Biochemist: The target is the C25 family peptidase C-terminal domain-containing protein from Porphyromonas gingivalis, and our binder is a 64-residue minibinder.
Target sequence: DTWTVFGDPSLLVRTLVPTEMQVTAPANISASALTFEVACDYNGAIATLSDDGDMVGTAIVKDGKAIIKLNESIADETNLTLTVVGYNKVTVIKDVKVEGTSIADVANDKPYTVAVSGKTITVESPAAGLTIFDMNGRRVATAKNRMVFEAQNGVYAVRIATEGKTYTEKVIVK
Starting binder, our first reference: QNFAPMFKSLEDESEDTAMDIFLIMLEHRVNVMRKAGASPAEVQRTAREMIRAFRRFLARKRAQ

Predicted starting complex, target first:
């Protein structure tokens, strides 16, 4: 009965209930994968891969897809959790199994080096602007060509702005 | 929570660089919250607020 639905106070309560997203993702990921693609019908959703509560990577759904960049190698035979969150949407949680090994990629040809020794971050890149950001978005160091930064425990983002391209590296100081 | 100050240093960066740095910051916030015992719902709420704030930042940057 359609008129009952229109004037029913329970319909208002129902419009507050989260609705579903259609999420498609592989059930498996190679330990050597560089990306993980998630299809989702709600643009703006956040797709996150985690390992025992530690986030491995995250991306925002744009044009029906989220492409999660994997910055670190993933241990074989571990289970990852994919979590997809959207505004007023039922959260989607899926298991993703890490399988197999693949031929290791060729050595990195990047025009810079980033190294951590103890609490010291060293960045070298000829003819480049170097910036370190903390996780509160503050610029904590700037230099050209070479930087030696005495860090605190935490996570940093290092920007390396060369003439041809700007690179971003995550650095963890323990 | 007001996340807008986190993005002030990104005004001079390209949108691609700003996005890369934002995603690192988002990843960090999620990890810190989960290790501190925040529920999935609390983490999701904070993440949504951060994304909304970053989208407003990008809109303002594009208008300049």
């Amino acid at each position: 009965d359609t008129w009952t639905v229109f004037g029913d106070p329970s319909l208002l309560v129902r419009t507050l209930v989260p609705t579903e997203m259609q999420v498609t993702a592989p059930a498996n990921i190679s330990a050597s994968a560089l990306t993980f693609e998630v299809a989702c019908d709600y643009n703006g959703a956040i797709a996150t891969l985690s390992d025992d509560g530690d986030m491995v990577g995250t991306a925002i759904v744009k044009d029906g897809k989220a492409i999660i960049k994997l910055n670190e190698s993933i241990a074989d035979e571990t289970n990852l959790t994919l979590t997809v969150v959207g505004y007023n949407k039922v959260t989607v949680i899926k298991d993703v199994k890490v399988e197999g090994t693949s031929i290791a990629d060729v050595a990195n040809d990047k025009p810079y080096t980033v190294a951590v020794s103890g609490k010291t971050i060293t960045v070298e890149s000829p003819a480049a602007g170097l910036t370190i950001f903390d996780m509160n978005g503050r610029r904590v160091a700037t230099a050209k060509n070479r930087m030696v930064f005495e860090a605190q425990n935490g996570v940093y983002a290092v920007r390396i702005a060369t003439e041809g391209k700007t690179y971003t590296e995550k650095v963890i100081v323990k | 929570q007001n996340f807008a100050p986190m993005f002030k240093s990104l005004e001079d960066e390209s949108e691609d660089t700003a996005m890369d740095i934002f995603l690192i910051m988002l990843e960090h916030r999620v990890n810190v919250m989960r290790k501190a015992g925040a529920s999935p719902a609390e983490v999701q709420r904070t993440a949504r607020e951060m994304i909304r704030a970053f989208r407003r930042f990008l809109a303002r940057k594009r208008a300049q």
Everything said here about structure or binding is computed; none of it has been measured. Round one is p.His28Ile/Gln44Thr. In the binder, His28 on helix 2 packs against the target's Met135 and Val155, while Gln44 on helix 3 has no steady contact. Briefly: p.His28Ile/Gln44Thr and binding?

Structural biologist: Impairs it, by a wide margin in the predictions, so the reference stays. The model no longer places the binder confidently, so there are no new contacts to read. Isoleucine removes histidine's polar ring, which may matter at position 28, but the pair can't be separated.

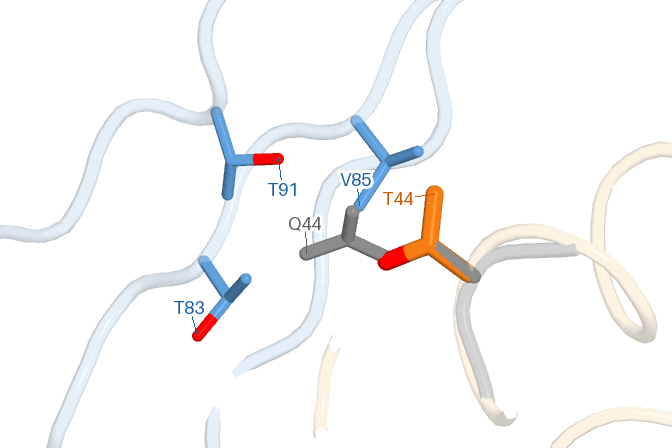
Close-up of p.Gln44Thr laid onto the reference's pose, with the old side chain grey, the new one orange and the target's Thr83, Val85 and Thr91 blue. Each close-up shows one of several predicted models, with close polar atoms joined by dashes; a bond that most other predictions lack is treated as absent in the text.

Biochemist: Next, p.Leu10Pro/Lys35Arg. Leu10, in the loop after helix 1, packs on the target's Phe133. Lys35 on helix 2 forms a salt bridge with the target's Asp54. Does p.Leu10Pro/Lys35Arg sacrifice binding strength?

Structural biologist: Yes, a great deal of predicted strength is sacrificed, and neither mutation is kept. Again the placement is too uncertain to give contacts. Arginine keeps the positive charge, so my tentative suspect is proline, which stiffens the backbone and offers a smaller side chain to Phe133.

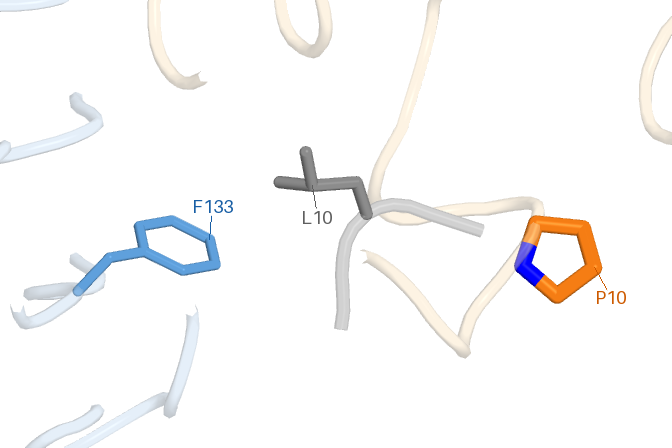
Close-up of p.Leu10Pro laid onto the reference's pose, with the target's Phe133.

Biochemist: Round three is p.Glu13Pro/Leu23Ile/Leu26Tyr/Ala47Val. Glu13, in the loop, pairs with the target's Arg139 and Arg159. On helix 2, Leu23 only grazes Thr58 and Leu26 touches nothing steadily; on helix 3, Ala47 just reaches Ile46. Can you tell me whether binding to the target gets worse or better with this variant?

Structural biologist: Worse, most likely, and by a lot. The reference is unchanged. No reliable pose emerges, but proline has no charge to offer two arginines, which is a plausible part of the problem. The other three mutations could contribute too.

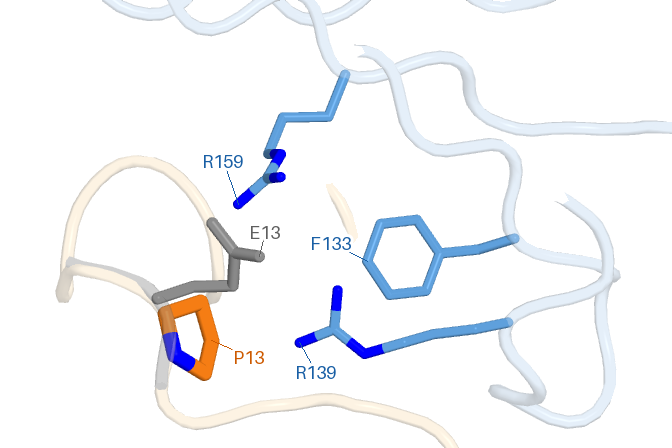
Close-up of p.Glu13Pro laid onto the reference's pose, with the target's Phe133, Arg139 and Arg159.

Biochemist: Now p.Leu10Met/Ile51Thr. Leu10 is the loop residue on Phe133, and Ile51 on helix 3 packs against the target's Ile46. I'm curious whether p.Leu10Met/Ile51Thr leaves the target bound more firmly than the reference does.

Structural biologist: Yes, more firmly, according to the predictions, so both mutations carry forward. Oddly, the contacts at both sites thin out: Met10 only just meets Gly137, and Thr51 lightly touches Ile46 and Ile60. The whole pose shifts, however, and the side chain of Gln44 gains a hydrogen bond to the backbone of the target's Gly86. That may help, but the gain can't be assigned to either mutation.

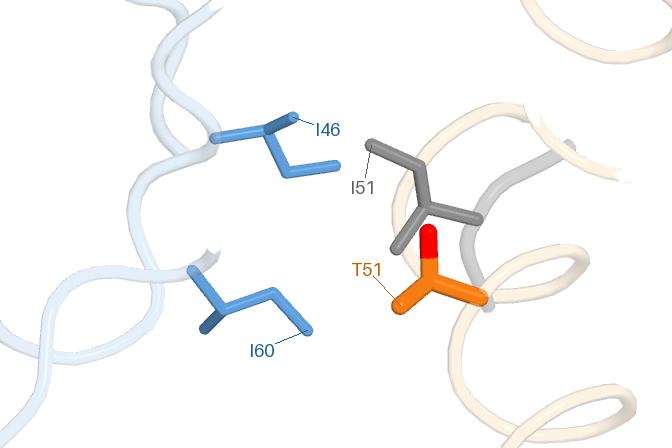
Close-up of p.Ile51Thr, with the target's Ile46 and Ile60.

Biochemist: On that new reference, p.Glu13Arg/Ile21Val/His28Ile/Arg45Lys. Glu13 still pairs with Arg139 and Arg159, Ile21 on helix 2 packs on Phe133 and Ala157, and His28 sits on Met135 and Val155. Arg45 on helix 3 has no steady contact. Is complex formation with the target favoured or disfavoured?

Structural biologist: Disfavoured, strongly, in the predictions; all four are dropped. The binder's position becomes unclear. Arginine at 13 would put positive charge beside the target's two arginines, so repulsion is a reasonable inference, though three other changes came with it.

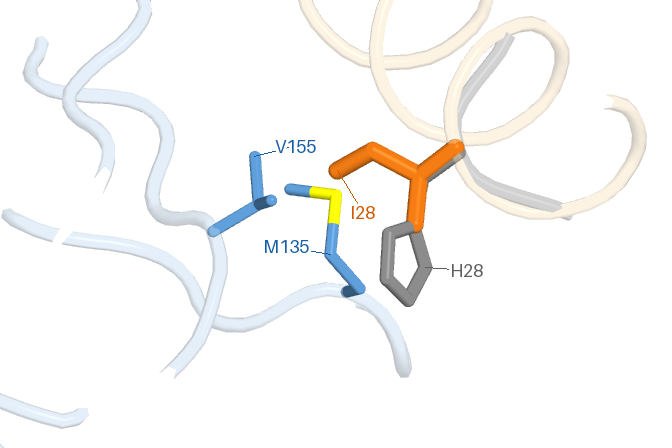
Close-up of p.His28Ile laid onto the reference's pose, with the target's Met135 and Val155.

Biochemist: Two neighbours on helix 2 next: Asp20, which packs on the target's Thr168, and Ile21, on Phe133 and Ala157. Briefly: p.Asp20Asn/Ile21Gln and binding?

Structural biologist: Impairs it, with a large predicted loss, and the reference stands. The model can't settle on a pose. Glutamine is polar where isoleucine met the nonpolar Phe133 and Ala157, which probably hurts. Losing the negative charge at 20 may also count.

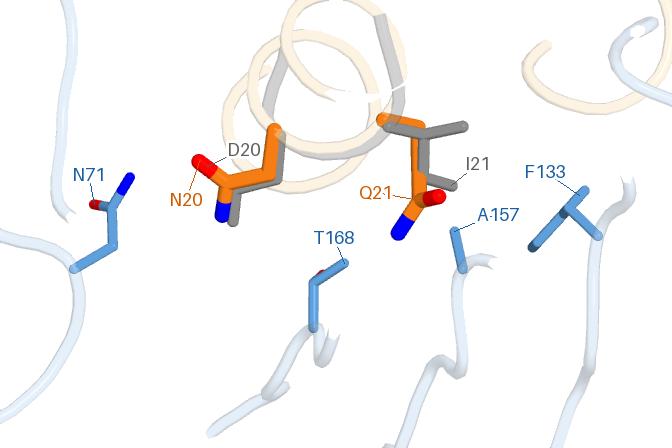
Close-up of p.Asp20Asn/Ile21Gln laid onto the reference's pose, with the target's Asn71, Phe133, Ala157 and Thr168.

Biochemist: Then p.Arg29Asn/Arg48Met. Arg29 on helix 2 is only marginally near the target's Asn136; Arg48 on helix 3 packs on Tyr87. Does p.Arg29Asn/Arg48Met sacrifice binding strength?

Structural biologist: Yes, some predicted strength is sacrificed, so neither is adopted. Yet Met48 packs on more of the target: Ile46, Val85, Gly86 and Tyr87. Asn29 has no steady contact. Elsewhere, Ser9 now packs on Arg139, and Arg34 hydrogen-bonds to the backbone of Gly53. These contacts don't explain the drop.

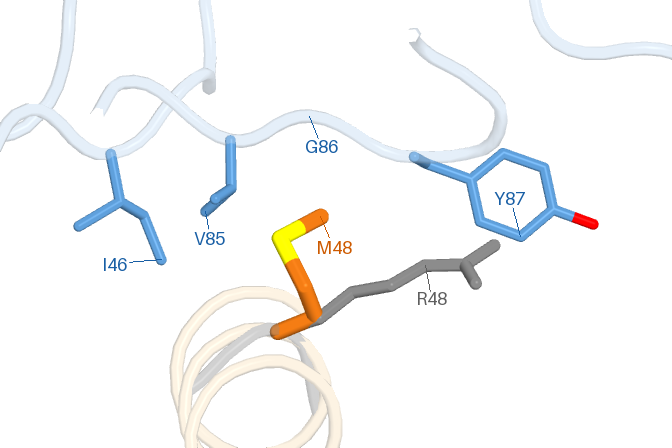
Close-up of p.Arg48Met, with the old binder laid onto the new pose and the target's Ile46, Val85, Gly86 and Tyr87.

Biochemist: Round eight is p.Met6Thr/Thr17Gln/Asp20Thr/Ile21Trp. Met6 on helix 1 packs on the target's Asn136. On helix 2, Thr17 lies on Arg159, Asp20 on Thr168, and Ile21 on Phe133 and Ala157. Does binding to the target get worse or better?

Structural biologist: Worse, most likely, and severely so. We keep the reference. The complex can't be placed with confidence. Tryptophan is much bulkier than isoleucine and may not fit against Phe133 and Ala157, but with four contacting residues changed, blame can't be assigned.

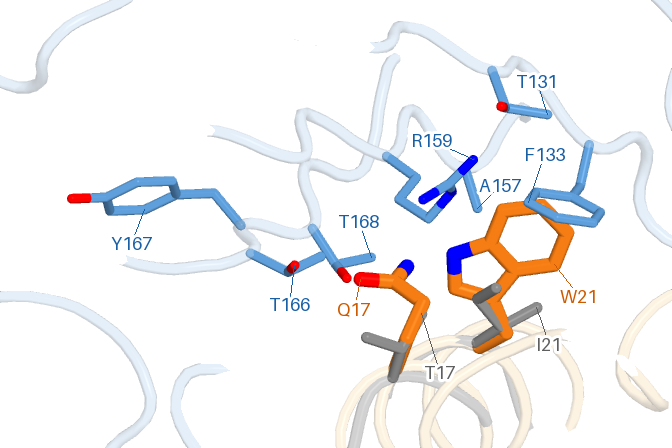
Close-up of p.Thr17Gln/Ile21Trp laid onto the reference's pose, with the target's Thr131, Phe133, Ala157, Arg159, Thr166, Tyr167 and Thr168.

Biochemist: A single mutation now, p.Met19Glu. Met19 on helix 2 makes no steady contact. I'd appreciate your insight: does p.Met19Glu leave the target bound more firmly than the reference does?

Structural biologist: Yes, more firmly, by prediction, and Glu19 joins the reference. It forms a salt bridge with the target's Lys62, and this opposite-charge pairing is the likely reason. Thr17 also packs on Thr166. There are costs: Gln44 loses its hydrogen bond to Gly86, Arg48 leaves Tyr87, and Glu27 now lies near the target's Glu72, a like charge.

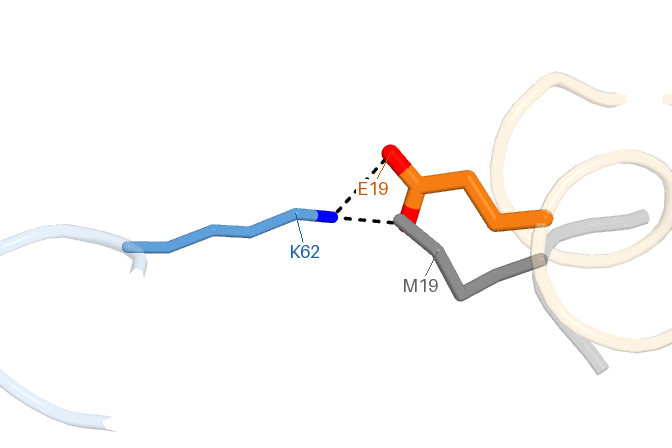
Close-up of p.Met19Glu, with the target's Lys62.

Biochemist: Helix 2 again: p.Ile24Leu/Met25Gln/Glu27Arg/His28Phe. Ile24 packs on the target's Met135, Ala157 and Lys170; Met25 on Met135 and Gly137; His28 on Met135 and Val155. Glu27 packs on Met55 and pairs with Lys170, despite nearby Glu72. Is complex formation favoured or disfavoured?

Structural biologist: Disfavoured, and heavily, in the predictions. Nothing is carried forward. With no trustworthy pose, I can only infer: arginine at 27 would swap an attraction to Lys170 for a repulsion. The other three changes remain possible culprits.

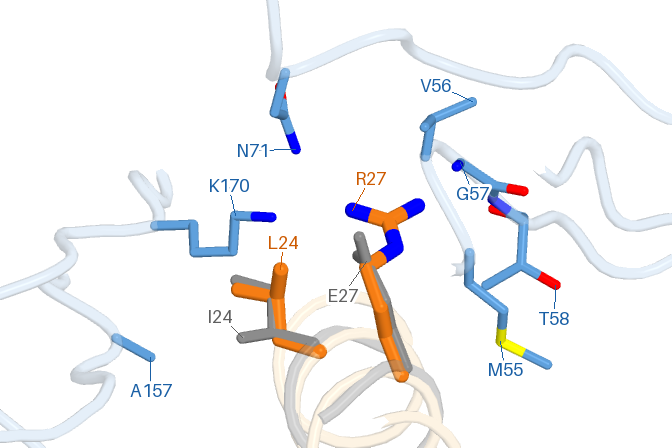
Close-up of p.Ile24Leu/Glu27Arg laid onto the reference's pose, with the target's Met55, Val56, Gly57, Thr58, Asn71, Ala157 and Lys170.

Biochemist: Next, p.Ser9Trp/Leu23Val/Lys35Arg/Gln44Leu. Loop residue Ser9 hydrogen-bonds through its side chain to Gly137's backbone, and through its own backbone to Arg139. Leu23 packs on Thr58, Ala59 and Ile60, Lys35 pairs with Asp54, and Gln44 skims Asp1 and Thr91. Briefly: p.Ser9Trp/Leu23Val/Lys35Arg/Gln44Leu and binding?

Structural biologist: Impairs it, by a large predicted margin; the reference holds. This time the pose is readable. Trp9 packs on Gly137 and Arg138 and keeps the backbone bond to Arg139, but the side-chain bond to Gly137 is gone. Val23 keeps Leu23's contacts, Arg35 loses Asp54, and Leu44 merely brushes Val85. Thr17 leaves Thr166, while Glu13 reaches Phe133, Asp20 hydrogen-bonds to Thr168 and Met25 meets Asn136. The lost polar contacts may outweigh those gains.

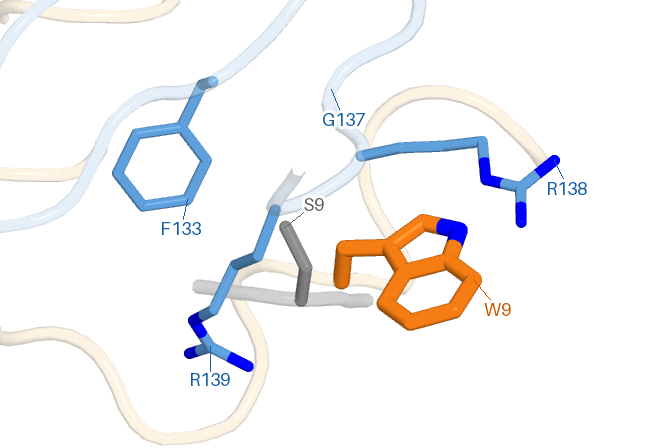
Close-up of p.Ser9Trp, with the target's Phe133, Gly137, Arg138 and Arg139.

Biochemist: Glu27 alone, then, as p.Glu27Phe. It packs on Met55 and has the salt bridge with Lys170, with Glu72 close by. Does p.Glu27Phe sacrifice binding strength?

Structural biologist: Yes, predicted strength is sacrificed, and Glu27 stays. Phe27 packs on the target's Phe6, Thr48 and Met55, but it has no charge for Lys170. The pose also moves: Val30 loses its packing on Met55, and Asn31 its hydrogen bond to Met55's backbone. Those losses probably outweigh the added packing.

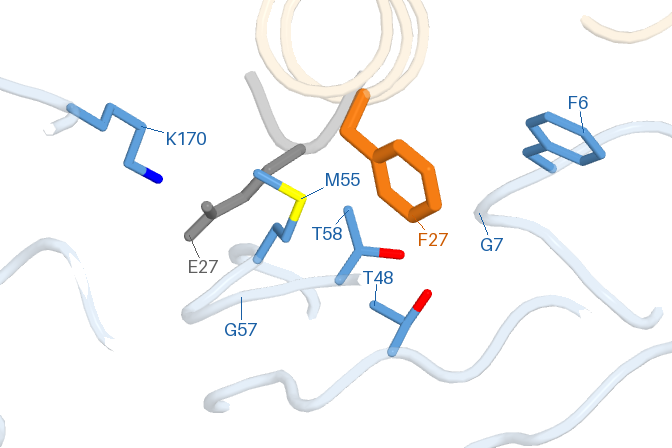
Close-up of p.Glu27Phe, with the target's Phe6, Gly7, Thr48, Met55, Gly57, Thr58 and Lys170.

Biochemist: Same residue, same contacts, but p.Glu27Gln. Does binding to the target get worse or better with this variant?

Structural biologist: Worse, most likely, so glutamate remains in the reference. Gln27 still packs on Met55 and hydrogen-bonds to its backbone, and Glu13 gains packing on Phe133. Being neutral, glutamine escapes the like charge of Glu72 but gives up the salt bridge with Lys170, and that loss seems to weigh more here.

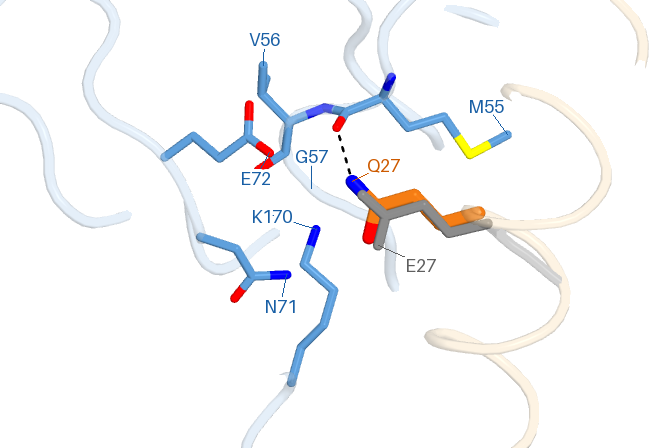
Close-up of p.Glu27Gln, with the target's Met55, Val56, Gly57, Asn71, Glu72 and Lys170.

Biochemist: Round fourteen is p.Glu13Phe/Ile21Thr/Phe22Arg/Thr51Ile. Glu13 pairs with Arg139 and Arg159, Ile21 packs on Phe133 and Ala157, Phe22 on helix 2 barely meets Ile60, and Thr51 packs on Ile46. Is the target bound more firmly than by the reference?

Structural biologist: No, far less firmly in the predictions, and the reference is untouched. The pose is lost. Phenylalanine can't form Glu13's salt bridges, and threonine gives Phe133 and Ala157 a smaller, more polar partner than isoleucine. Either could matter; the group doesn't say which.

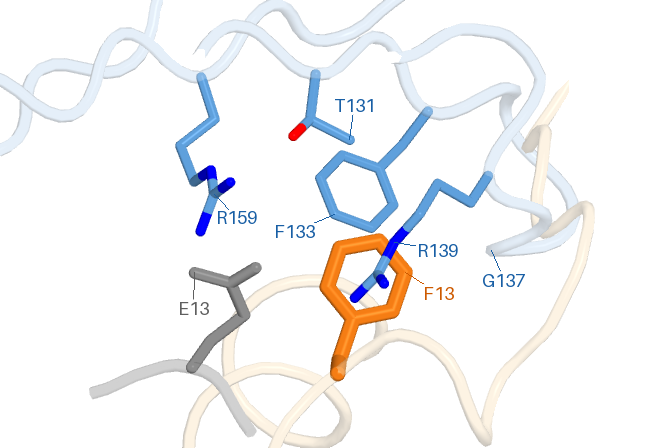
Close-up of p.Glu13Phe laid onto the reference's pose, with the target's Thr131, Phe133, Gly137, Arg139 and Arg159.

Biochemist: Now p.Glu27Gln/His28Asn/Met33Ala/Arg48Met. Glu27 has its salt bridge with Lys170, and His28 packs on Met135 and Val155. Met33 on helix 2 and Arg48 on helix 3 have no steady contacts. Is complex formation favoured or disfavoured?

Structural biologist: Favoured, in the predictions, and all four mutations enter the reference. Gln27 packs on Met55 and hydrogen-bonds to Asn71 and Lys170. Asn28 keeps histidine's contacts, Ala33 touches nothing steadily, and Met48 packs on Ile46 and Gly86. Since p.Glu27Gln alone is predicted to weaken binding, the benefit depends on its companions. Met48's nonpolar packing is one plausible source, not a proven one.

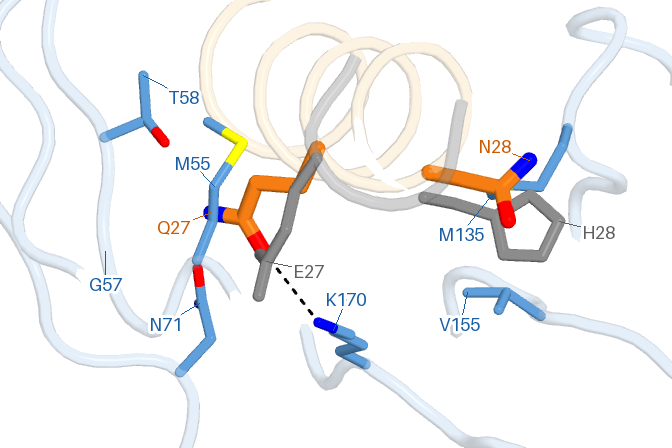
Close-up of p.Glu27Gln/His28Asn, with the target's Met55, Gly57, Thr58, Asn71, Met135, Val155 and Lys170.

Biochemist: On that reference, Gln44 packs on the target's Val85. Briefly: p.Gln44Glu and binding?

Structural biologist: Impairs it, by prediction, so glutamine stays. Glu44 keeps Val85 and even adds a hydrogen bond to Thr91. Meanwhile, Gln27 loses its hydrogen bond to Lys170, which may account for some of the drop, but the local contacts alone don't explain it.

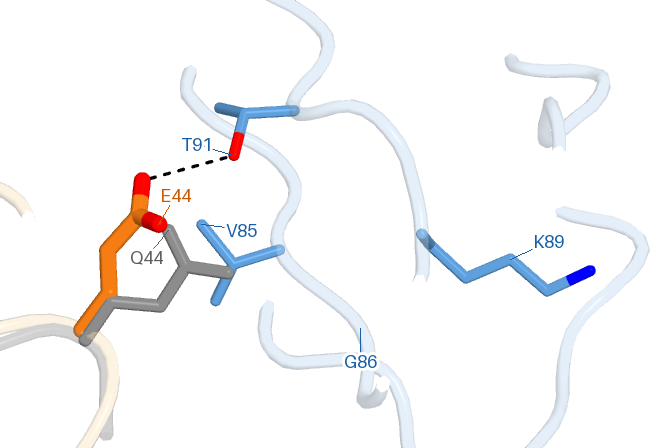
Close-up of p.Gln44Glu, with the target's Val85, Gly86, Lys89 and Thr91.

Biochemist: And p.Met25Arg? Met25 on helix 2 packs on Met135 and Gly137. Does p.Met25Arg sacrifice binding strength?

Structural biologist: Yes, a large amount of predicted strength, and Met25 is retained. The model loses its confident placement. As the only change, arginine is clearly responsible within the prediction; a charged side chain probably suits the surface around Met135 poorly.

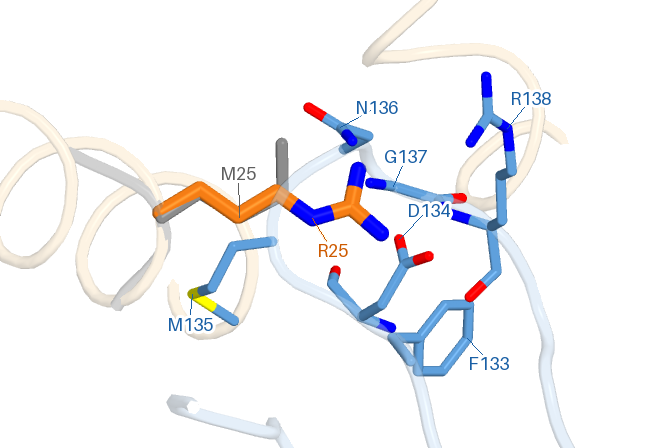
Close-up of p.Met25Arg laid onto the reference's pose, with the target's Phe133, Asp134, Met135, Asn136, Gly137 and Arg138.

Biochemist: That was the last round. Which design comes out best, and what does this target want from a binder?

Structural biologist: The round-fifteen variant is best, and is predicted to bind far better than the starting design. It combines Met10, Glu19, Gln27, Asn28, Ala33, Met48 and Thr51.
Final binder: QNFAPMFKSMEDESEDTAEDIFLIMLQNRVNVARKAGASPAEVQRTAMEMTRAFRRFLARKRAQ

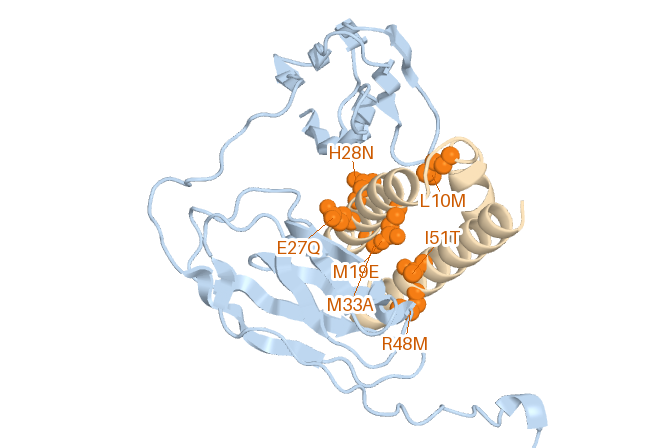
The whole final complex, with the target pale blue, the binder pale orange and the side chains that differ from the start shown as orange spheres.

Structural biologist: The predictions favour a helix 2 with a nonpolar core and charged surroundings. Ile21 and Ile24 cover Phe133, Ala157 and Met135. At 21, valine, glutamine, tryptophan and threonine all appear only in losing groups, so isoleucine is the safe choice. Met25 should stay uncharged, since arginine alone is ruinous in the model.

Around that core, acids suit the target's basic residues: Glu13 for Arg159, Glu19 for Lys62 and Asp20 for Lys69. Only Glu19 is supported by a mutation tested alone; replacements at 13 and 20 always came in groups. Asp54 wants a positive partner, which is Arg34 in the final model.

Position 27 depends on context. Glutamine alone loses to glutamate, yet it belongs to the best combination; phenylalanine alone loses, and arginine fails in company. At 28, polar asparagine is in the best design, while isoleucine and phenylalanine occur only in losing groups.

On helix 3, keep Gln44 rather than glutamate. Met48 packs well on Ile46 and Gly86, but it sits in both a losing pair and the winning group, so its own value is open. Thr51 arrived in a winning pair with Met10, again without separate proof. In the loop, keep Ser9, whose hydrogen bonds reach Gly137 and Arg139, and avoid proline at 10 and 13, though both prolines were tried only alongside other changes.